# Edits to a nanobody against PatD

The target was the heterocyst frequency control protein PatD from Oscillatoriales, possibly a single domain of it.

Target sequence: MLPEIHRQHYQRLYELLERLRQIALPETIPDRATLSKALPEVWQFFQEKILSLPADELDRQTASRVQSYQIEMHKQLKLLDTDVMFLQASRQPATIQQRQAQLGDRIKTLMGYCEAVLGSEE

Starting nanobody: EVQLVESGGGLVEAGGSLRLSCVASGLTFEDYSMAWFRQVPGQEREFVSHIGAYSGRTYYADSVKGRFTISRDNAKNAMYLQMNELKPDDTAVYYCAAARGFVRRPSRPSKYEFWGQGTQVTVSS

Here is the predicted structure of the unmutated complex.
Amino acid sequence: MLPEIHRQHYQRLYELLERLRQIALPETIPDRATLSKALPEVWQFFQEKILSLPADELDRQTASRVQSYQIEMHKQLKLLDTDVMFLQASRQPATIQQRQAQLGDRIKTLMGYCEAVLGSEE
Amino acid sequence: EVQLVESGGGLVEAGGSLRLSCVASGLTFEDYSMAWFRQVPGQEREFVSHIGAYSGRTYYADSVKGRFTISRDNAKNAMYLQMNELKPDDTAVYYCAAARGFVRRPSRPSKYEFWGQGTQVTVSS
């Protein structure tokens, strides 16, 4: 069972990722300036509020599982940096749509990892 | 307008199988956690199963574990419930339900925003 402070932080990360997805995937034109500010905020929260969570409150099996998801999240965030860089450099509509789709899929993967760590009760 | 439409109910002998479908429209299906509930007249709705929006993690009531399997196909905007080894106690109206994003307590009907009209499942002894 995940302690409440851990749960609150992963729920917050989930919300930040959803907001990032909405900023990055407009139906027509990406808001490039807002996107450039939002990605570092997700990184800062991950580093300061997720990676810093004390593991001593977790049993050994839970701590190992959570650490595995943090490693996967970190990997996906690095790839997300690349996705955003390619989107920000894109000029042609077909390329923009392709980059937005790839970025959206990666954010959904990250949100799924958050759901897996949070876990539903019952 | 959001619509959830169940199908696949019917009359079956004990030990038999049925497959329920729920087709959604008017929502971005992939962003919703989905669930099955069932209700016998005069009783409150009972949780059956849940499948998460992005994780795809599944949860089952103890009474159906090992016999029922929930699944989803986001490309078809559909959720399914495969029901095997049916018992007379499984007789009920089955409802699909939807909630946006992560659901912490999937067994709570109040967590789900949208509901279908239901499909009758009757298991004869």
């Amino acid at each position: 069972m995940l302690p409440e402070i851990h749960r609150q932080h992963y729920q917050r990360l989930y919300e930040l990722l959803e907001r990032l997805r909405q900023i990055a995937l407009p139906e027509t034109i990406p808001d490039r300036a807002t996107l450039s500010k939002a990605l570092p905020e997700v990184w800062q929260f991950f580093q300061e509020k997720i990676l810093s969570l004390p593991a001593d409150e977790l049993d050994r099996q839970t701590a190992s599982r959570v650490q595995s998801y943090q490693i996967e999240m970190h990997k996906q965030l690095k790839l997300l940096d690349t996705d955003v860089m390619f989107l920000q450099a894109s000029r042609q509509p077909a390329t923009i749509q392709q980059r937005q789709a790839q970025l959206g899929d990666r954010i959904k993967t990250l949100m799924g990892y958050c759901e897996a760590v949070l876990g539903s009760e019952e | 307008e959001v619509q959830l439409v169940e199908s696949g109910g019917g009359l079956v002998e004990a030990g038999g199988s049925l497959r329920l479908s729920c087709v959604a429209s008017g929502l971005t299906f992939e962003d919703y956690s989905m669930a099955w509930f069932r209700q016998v007249p005069g009783q409150e709705r009972e949780f059956v199963s849940h499948i998460g929006a992005y994780s795809g993690r599944t949860y089952y009531a103890d009474s159906v574990k090992g016999r029922f399997t929930i699944s989803r196909d986001n490309a078809k905007n559909a959720m399914y419930l495969q029901m095997n080894e049916l018992k007379p106690d499984d007789t009920a109206v089955y409802y699909c339900a939807a909630a946006r994003g992560f659901v912490r307590r999937p067994s709570r009907p109040s967590k789900y925003e949208f509901w279908g009209q239901g499909t009758q499942v009757t298991v004869s002894s």

The site comprised a helical surface, including target Y14, E18, R21, K108 and E115, and the C-terminal tail, G119 to E122. The nanobody's CDR1 met the basic residues, CDR2 lay mainly against the last helix, and CDR3 reached from the helices to the tail. Numbering is sequential along each chain and follows no antibody scheme.

All structures and binding outcomes here were predicted by computation, and none came from an assay. Each trial edited the best design so far, called the template, and was compared with it.

Trial 1. E30→D, Y59→F and P106→Q together ranked far worse. In CDR1, the shorter D30 kept a salt bridge to target K108 but lost the one to R21. In CDR2, F59 lacked the hydroxyl that had bonded to the backbone of target S120. Although Q106 in CDR3 gained a hydrogen bond to S120, two backbone bonds between that loop and the tail disappeared, suggesting a looser hold.

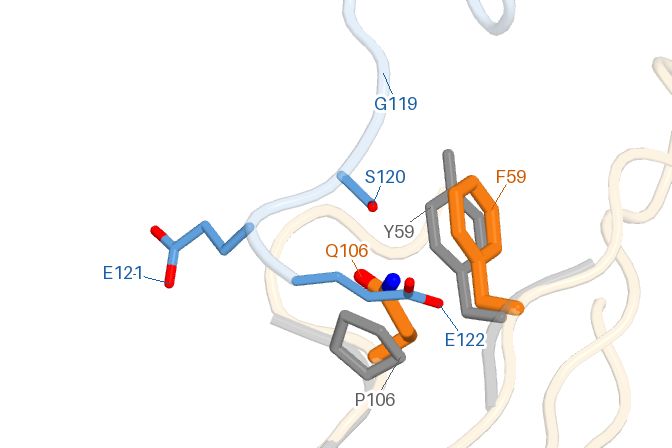
Y59→F and P106→Q beside target G119 to E122, with old side chains gray, new ones orange and target residues blue. Only one of the repeated predictions is pictured each time, with dashes for its possible hydrogen bonds; the discussion ignores those that don't recur across predictions.

Trial 2. With E30→V, S55→D and R105→D, the nanobody was predicted to bind far worse. It had no reliable placement, so only the old contacts offered clues. Binder E30 had paired with target R21 and K108, S55 with E115, and R105 with E121. Valine removed a charge, and both aspartates would have faced acidic partners, probably repelling them.

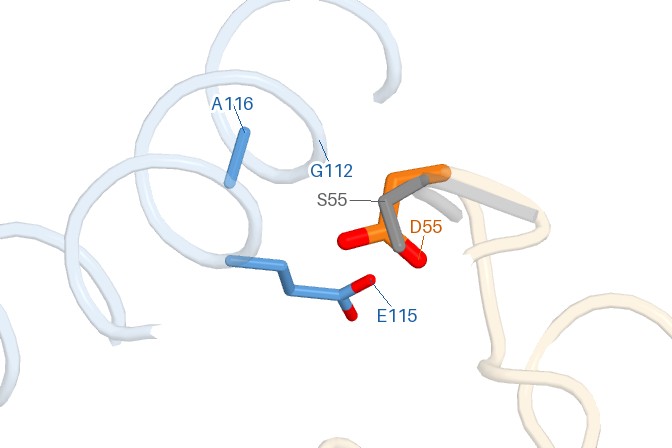
S55→D overlaid on the template's pose, near target G112, E115 and A116.

Trial 3. The combination R57→M, R104→S and R105→K ranked better and became the template. M57 in CDR2 preserved the packing against target A116. In CDR3, S104 gave up salt bridges to target E4 and E121 but kept the backbone bond to E121, and no longer put a positive charge near R7. K105 traded a salt bridge for packing against target E121 and E122, while binder S107 gained a backbone bond to E122. Relief of repulsion may have contributed, but no edit was isolated.

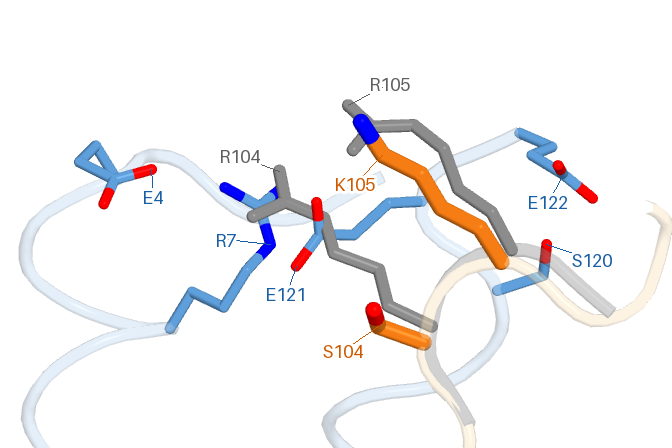
R104→S and R105→K with target E4, R7 and S120 to E122.

Trial 4. The predicted effect of G101→R and P106→D was strongly negative. Binder G101 had grazed target Y14 and E115, and P106 had rested on S120; neither replacement made a lasting contact. Binder Y59 also lost its hold on target S120, and F102 its backbone bond to Y14, suggesting that CDR3 and its neighbors had shifted.

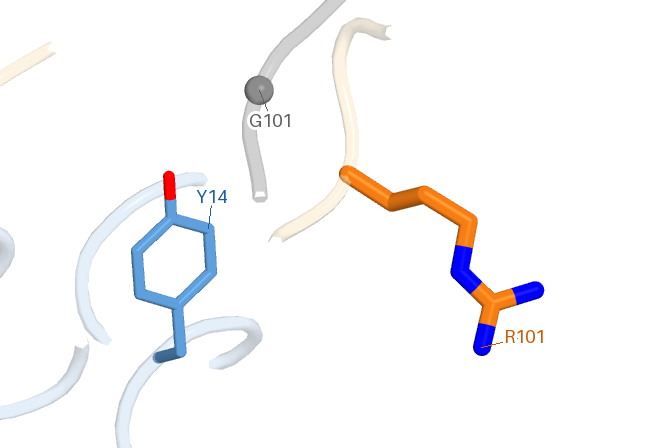
G101→R beside target Y14.

Trial 5. S55→Y and R108→W were expected to help, and both were carried forward. In CDR2, Y55 gave up serine's side-chain bond to target E115 but kept the backbone bond. Its ring packed against target Y69, G112 and A116, and it hydrogen-bonded to Y69. The small glycine and alanine plausibly left room for a ring on the helix. In CDR3, W108 formed a hydrogen bond to target E122, which arginine had only brushed. Either edit could have contributed.

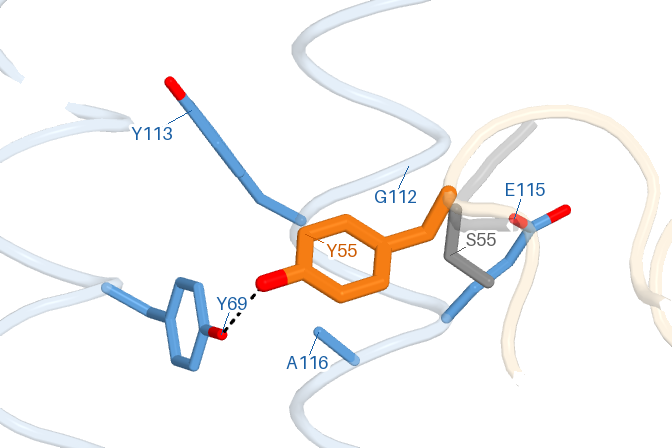
S55→Y with target Y69, G112, Y113, E115 and A116.

Trial 6. A variant carrying Y55→N, Y59→S and R100→K ranked far worse. No dependable pose emerged. The two smaller residues removed rings that had covered target Y69 and S120. Lysine kept the charge of binder R100, which had paired with target E18, but not its shape. The cost could not be divided among the three.

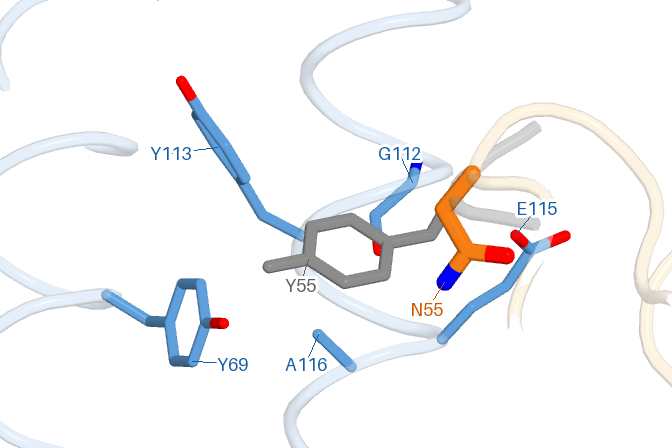
Y55→N overlaid on the template's pose, near target Y69, G112, Y113, E115 and A116.

Trial 7. Y54→L with S104→E was expected to hurt greatly. The binding geometry became uncertain. In CDR2, Y54 had packed against target Y14, K108, M111 and E115 and hydrogen-bonded to R21; leucine offered neither its flat face nor its hydroxyl. Binder E104 would also have set an acid beside target E121.

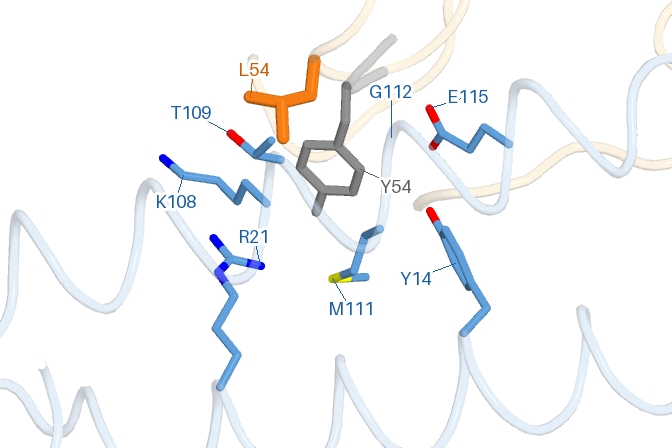
Y54→L overlaid on the template's pose, among target Y14, R21, K108, T109, M111, G112 and E115.

Trial 8. G101→F and S104→P gave a design predicted to bind far worse. F101 added packing against target Y14, E18 and M111, but neighboring binder R100 lost its salt bridge to E18. P104, which has no backbone NH, lost the bond to target E121 and only skimmed Q11. The added hydrophobic contact apparently did not offset these losses.

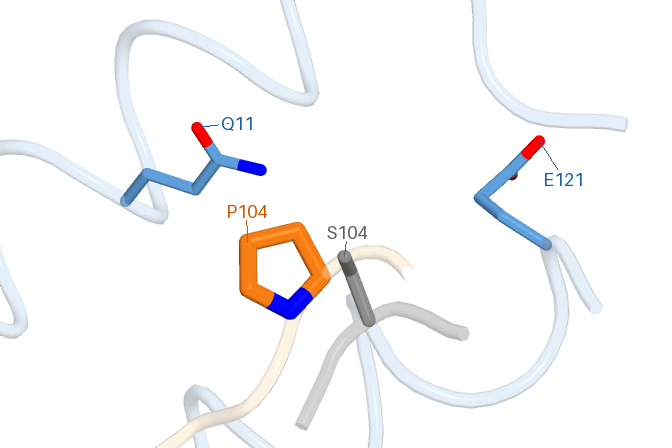
S104→P with target Q11 and E121.

Trial 9. The pair D31→E and Y54→R ranked far worse. The complex could not be modelled with confidence. In CDR1, glutamate kept the charge that had paired D31 with target R21, but lengthened the side chain. Arginine replaced the Y54 ring with a positive charge near target R21 and K108, a likely source of repulsion.

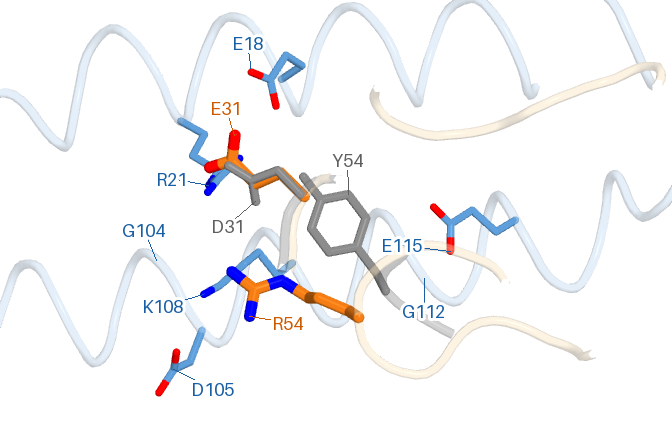
Y54→R and D31→E overlaid on the template's pose, near target E18, R21, G104, D105, K108, G112 and E115.

Trial 10. For Y54→R, Y55→W and S104→K, the predicted effect was strongly negative. Again there was no trustworthy pose. Besides removing the Y54 ring, the edits took away the hydroxyl facing target Y69 and may have restored a positive charge near target R7. Tryptophan at binder position 55 could not be judged separately.

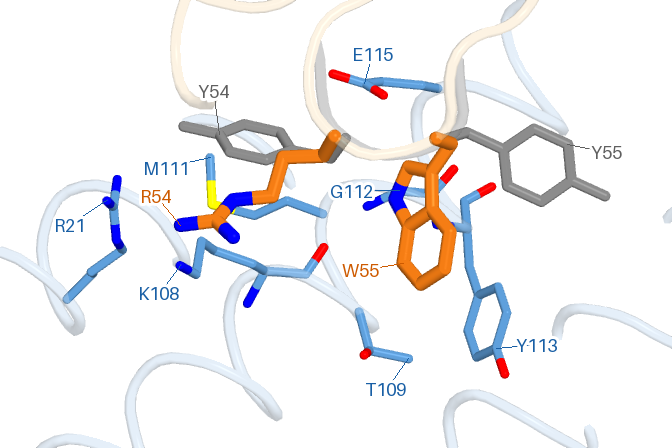
Y55→W and Y54→R overlaid on the template's pose, near target R21, K108, T109, M111 to Y113 and E115.

Trial 11. K105→Q alone ranked far worse. Lysine had lain against target E121 and E122, whereas the glutamine variant had no well-defined placement. Since arginine had also sat here in a defined complex, the acidic tail probably favored a positive charge, even without a formal salt bridge.

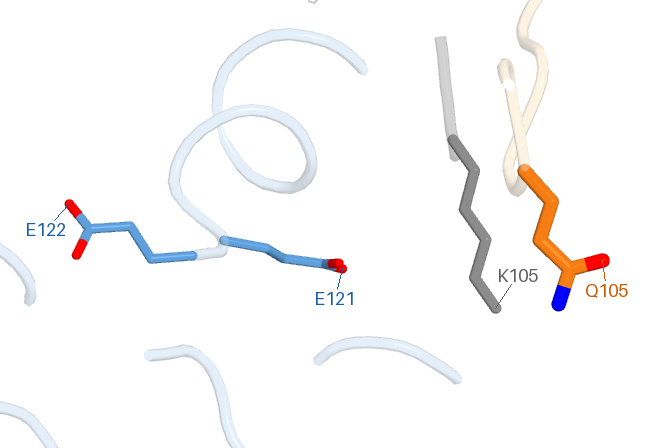
K105→Q beside target E121 and E122.

Trial 12. The single edit P106→D was predicted to weaken binding sharply. Proline had packed against target S120, and without it the pose was unresolved. Aspartate brought negative charge toward the acidic tail, but neutral glutamine had also appeared in a much poorer variant, so proline's rigidity may have mattered too.

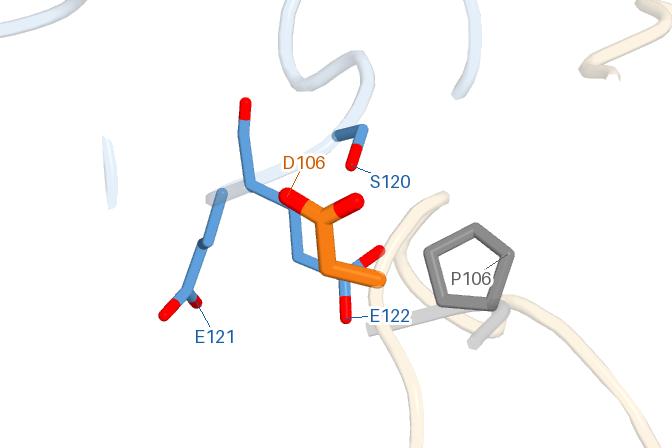
P106→D overlaid on the template's pose, near target S120 to E122.

Trial 13. With D31→S, the design ranked far worse. Neutral serine could not replace the salt bridge to target R21, and no credible pose remained. That charge pair appeared to be an important anchor for CDR1.

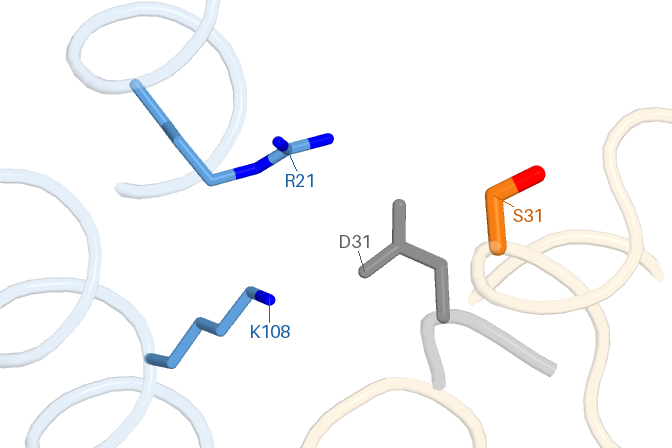
D31→S with target R21 and K108.

Trial 14. E30→D, G56→N and W108→I were expected to hurt considerably. D30 kept the salt bridge to target K108 but lost the packing. Binder position 56 made no stable contact before or after. I108 lost the hydrogen bond to target E122, and binder S104, K105 and S107 each lost a tail contact, although V103 regained one. A weaker grip on the tail was one plausible cause.

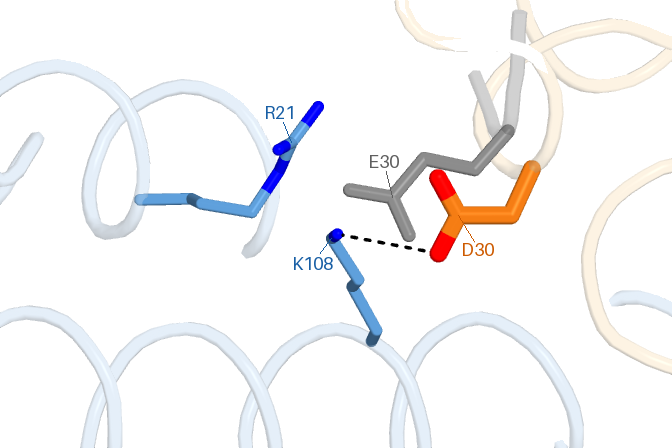
E30→D with target R21 and K108.

Trial 15. F102→Y was predicted to bind better and became the template. This CDR3 ring kept its packing against target Y14, E115 and L118, and its backbone bond to Y14. Tyrosine added hydrogen bonds to target R7 and the backbone of G119. The gain was attributable to this edit, most likely because its hydroxyl found polar partners at the edge of a site the ring already fitted.

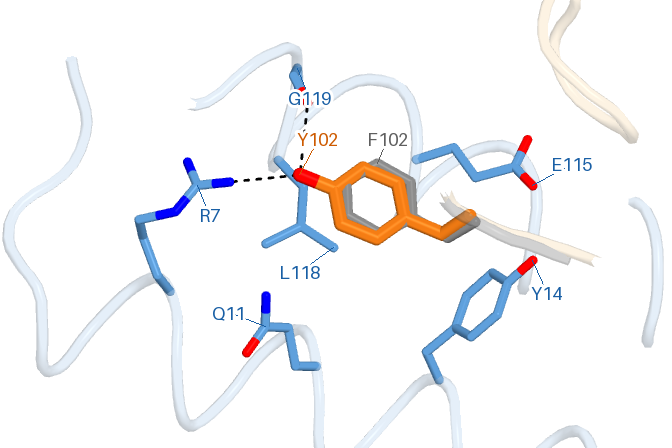
F102→Y with target R7, Q11, Y14, E115, L118 and G119.

Trial 16. The predicted effect of D31→Y was strongly negative. The acid that had paired with target R21 was gone, and the nanobody had no reliable position. Together with the serine and glutamate variants, this suggested a need for both aspartate's charge and its short reach, though glutamate was never tested alone.

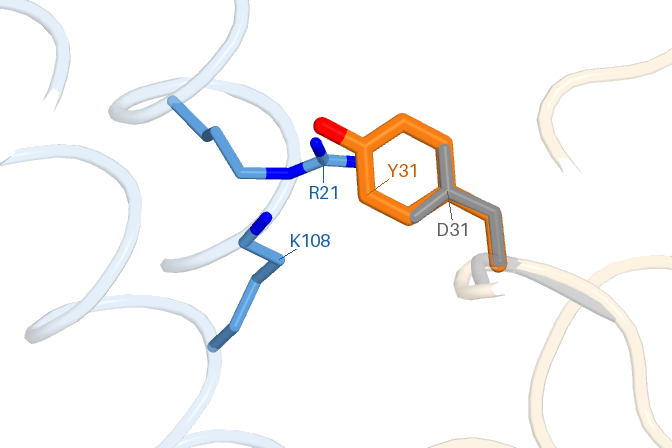
D31→Y overlaid on the template's pose, near target R21 and K108.

Trial 17. Y55→S, M57→R and S104→R, all returns to starting residues, ranked far worse. S55 recovered its side-chain bond to target E115 but lost contact with Y69, Y113 and A116. R57 still packed against target A116 but brought its charge near R65. R104 regained a salt bridge to target E121, which evidently did not compensate.

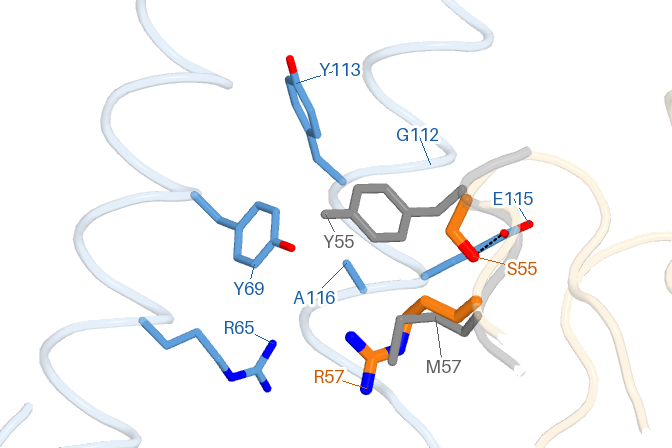
Y55→S and M57→R with target R65, Y69, G112, Y113, E115 and A116.

Trial 18. Y55→S with Y102→F was predicted to bind far worse. S55 again left target Y69 uncovered, and F102 kept its packing but lost the hydrogen bonds to target R7 and G119. The drop exceeded the gain from Y102 alone in trial 15, suggesting that Y55 contributed as well.

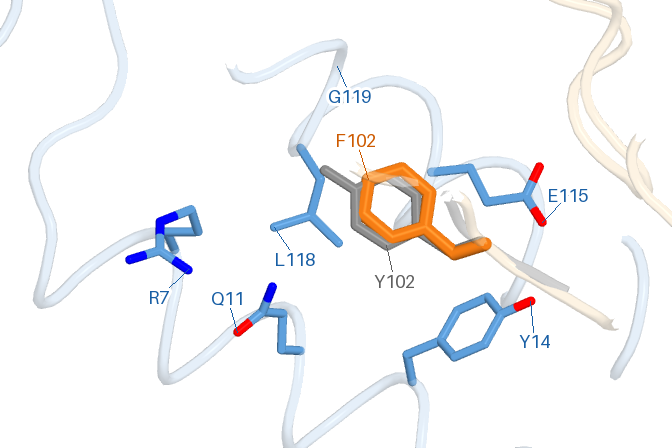
Y102→F with target R7, Q11, Y14, E115, L118 and G119.

The best design overall came from trial 15 and carried S55→Y, R57→M, F102→Y, R104→S, R105→K and R108→W. It ranked far better than the start, and its interface was predicted with confidence.

Final nanobody: EVQLVESGGGLVEAGGSLRLSCVASGLTFEDYSMAWFRQVPGQEREFVSHIGAYYGMTYYADSVKGRFTISRDNAKNAMYLQMNELKPDDTAVYYCAAARGYVSKPSWPSKYEFWGQGTQVTVSS

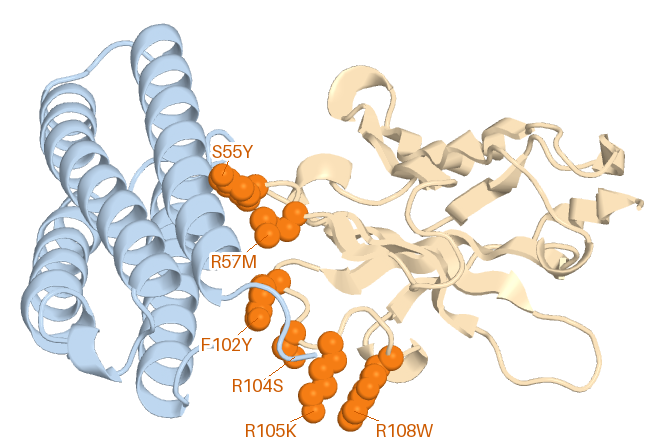
The final complex, with the target pale blue, the binder pale orange and side chains that differ from the start as orange spheres.

For this target, the predictions favored tyrosines that both packed and hydrogen-bonded: binder Y54 against target Y14, M111 and R21, Y55 over G112 and A116 toward Y69, and Y102 between Y14, L118 and R7. They also favored matched charges, with binder D31 facing target R21, E30 facing K108, R100 facing E18, and K105 beside the acidic tail. Binder Y59, S104, P106, S107 and W108 held that tail, and uncharged M57 covered target A116. Support was most direct for binder D31, Y102, K105 and P106, each tested singly.

The predictions disfavored acids near the target's E115 or its tail, removal of the CDR2 rings, and bulky residues at binder position 101, though mostly in combined edits. Extra salt bridges or packing brought no predicted advantage in variants that also gained like-charge neighbors or lost backbone bonds to the tail.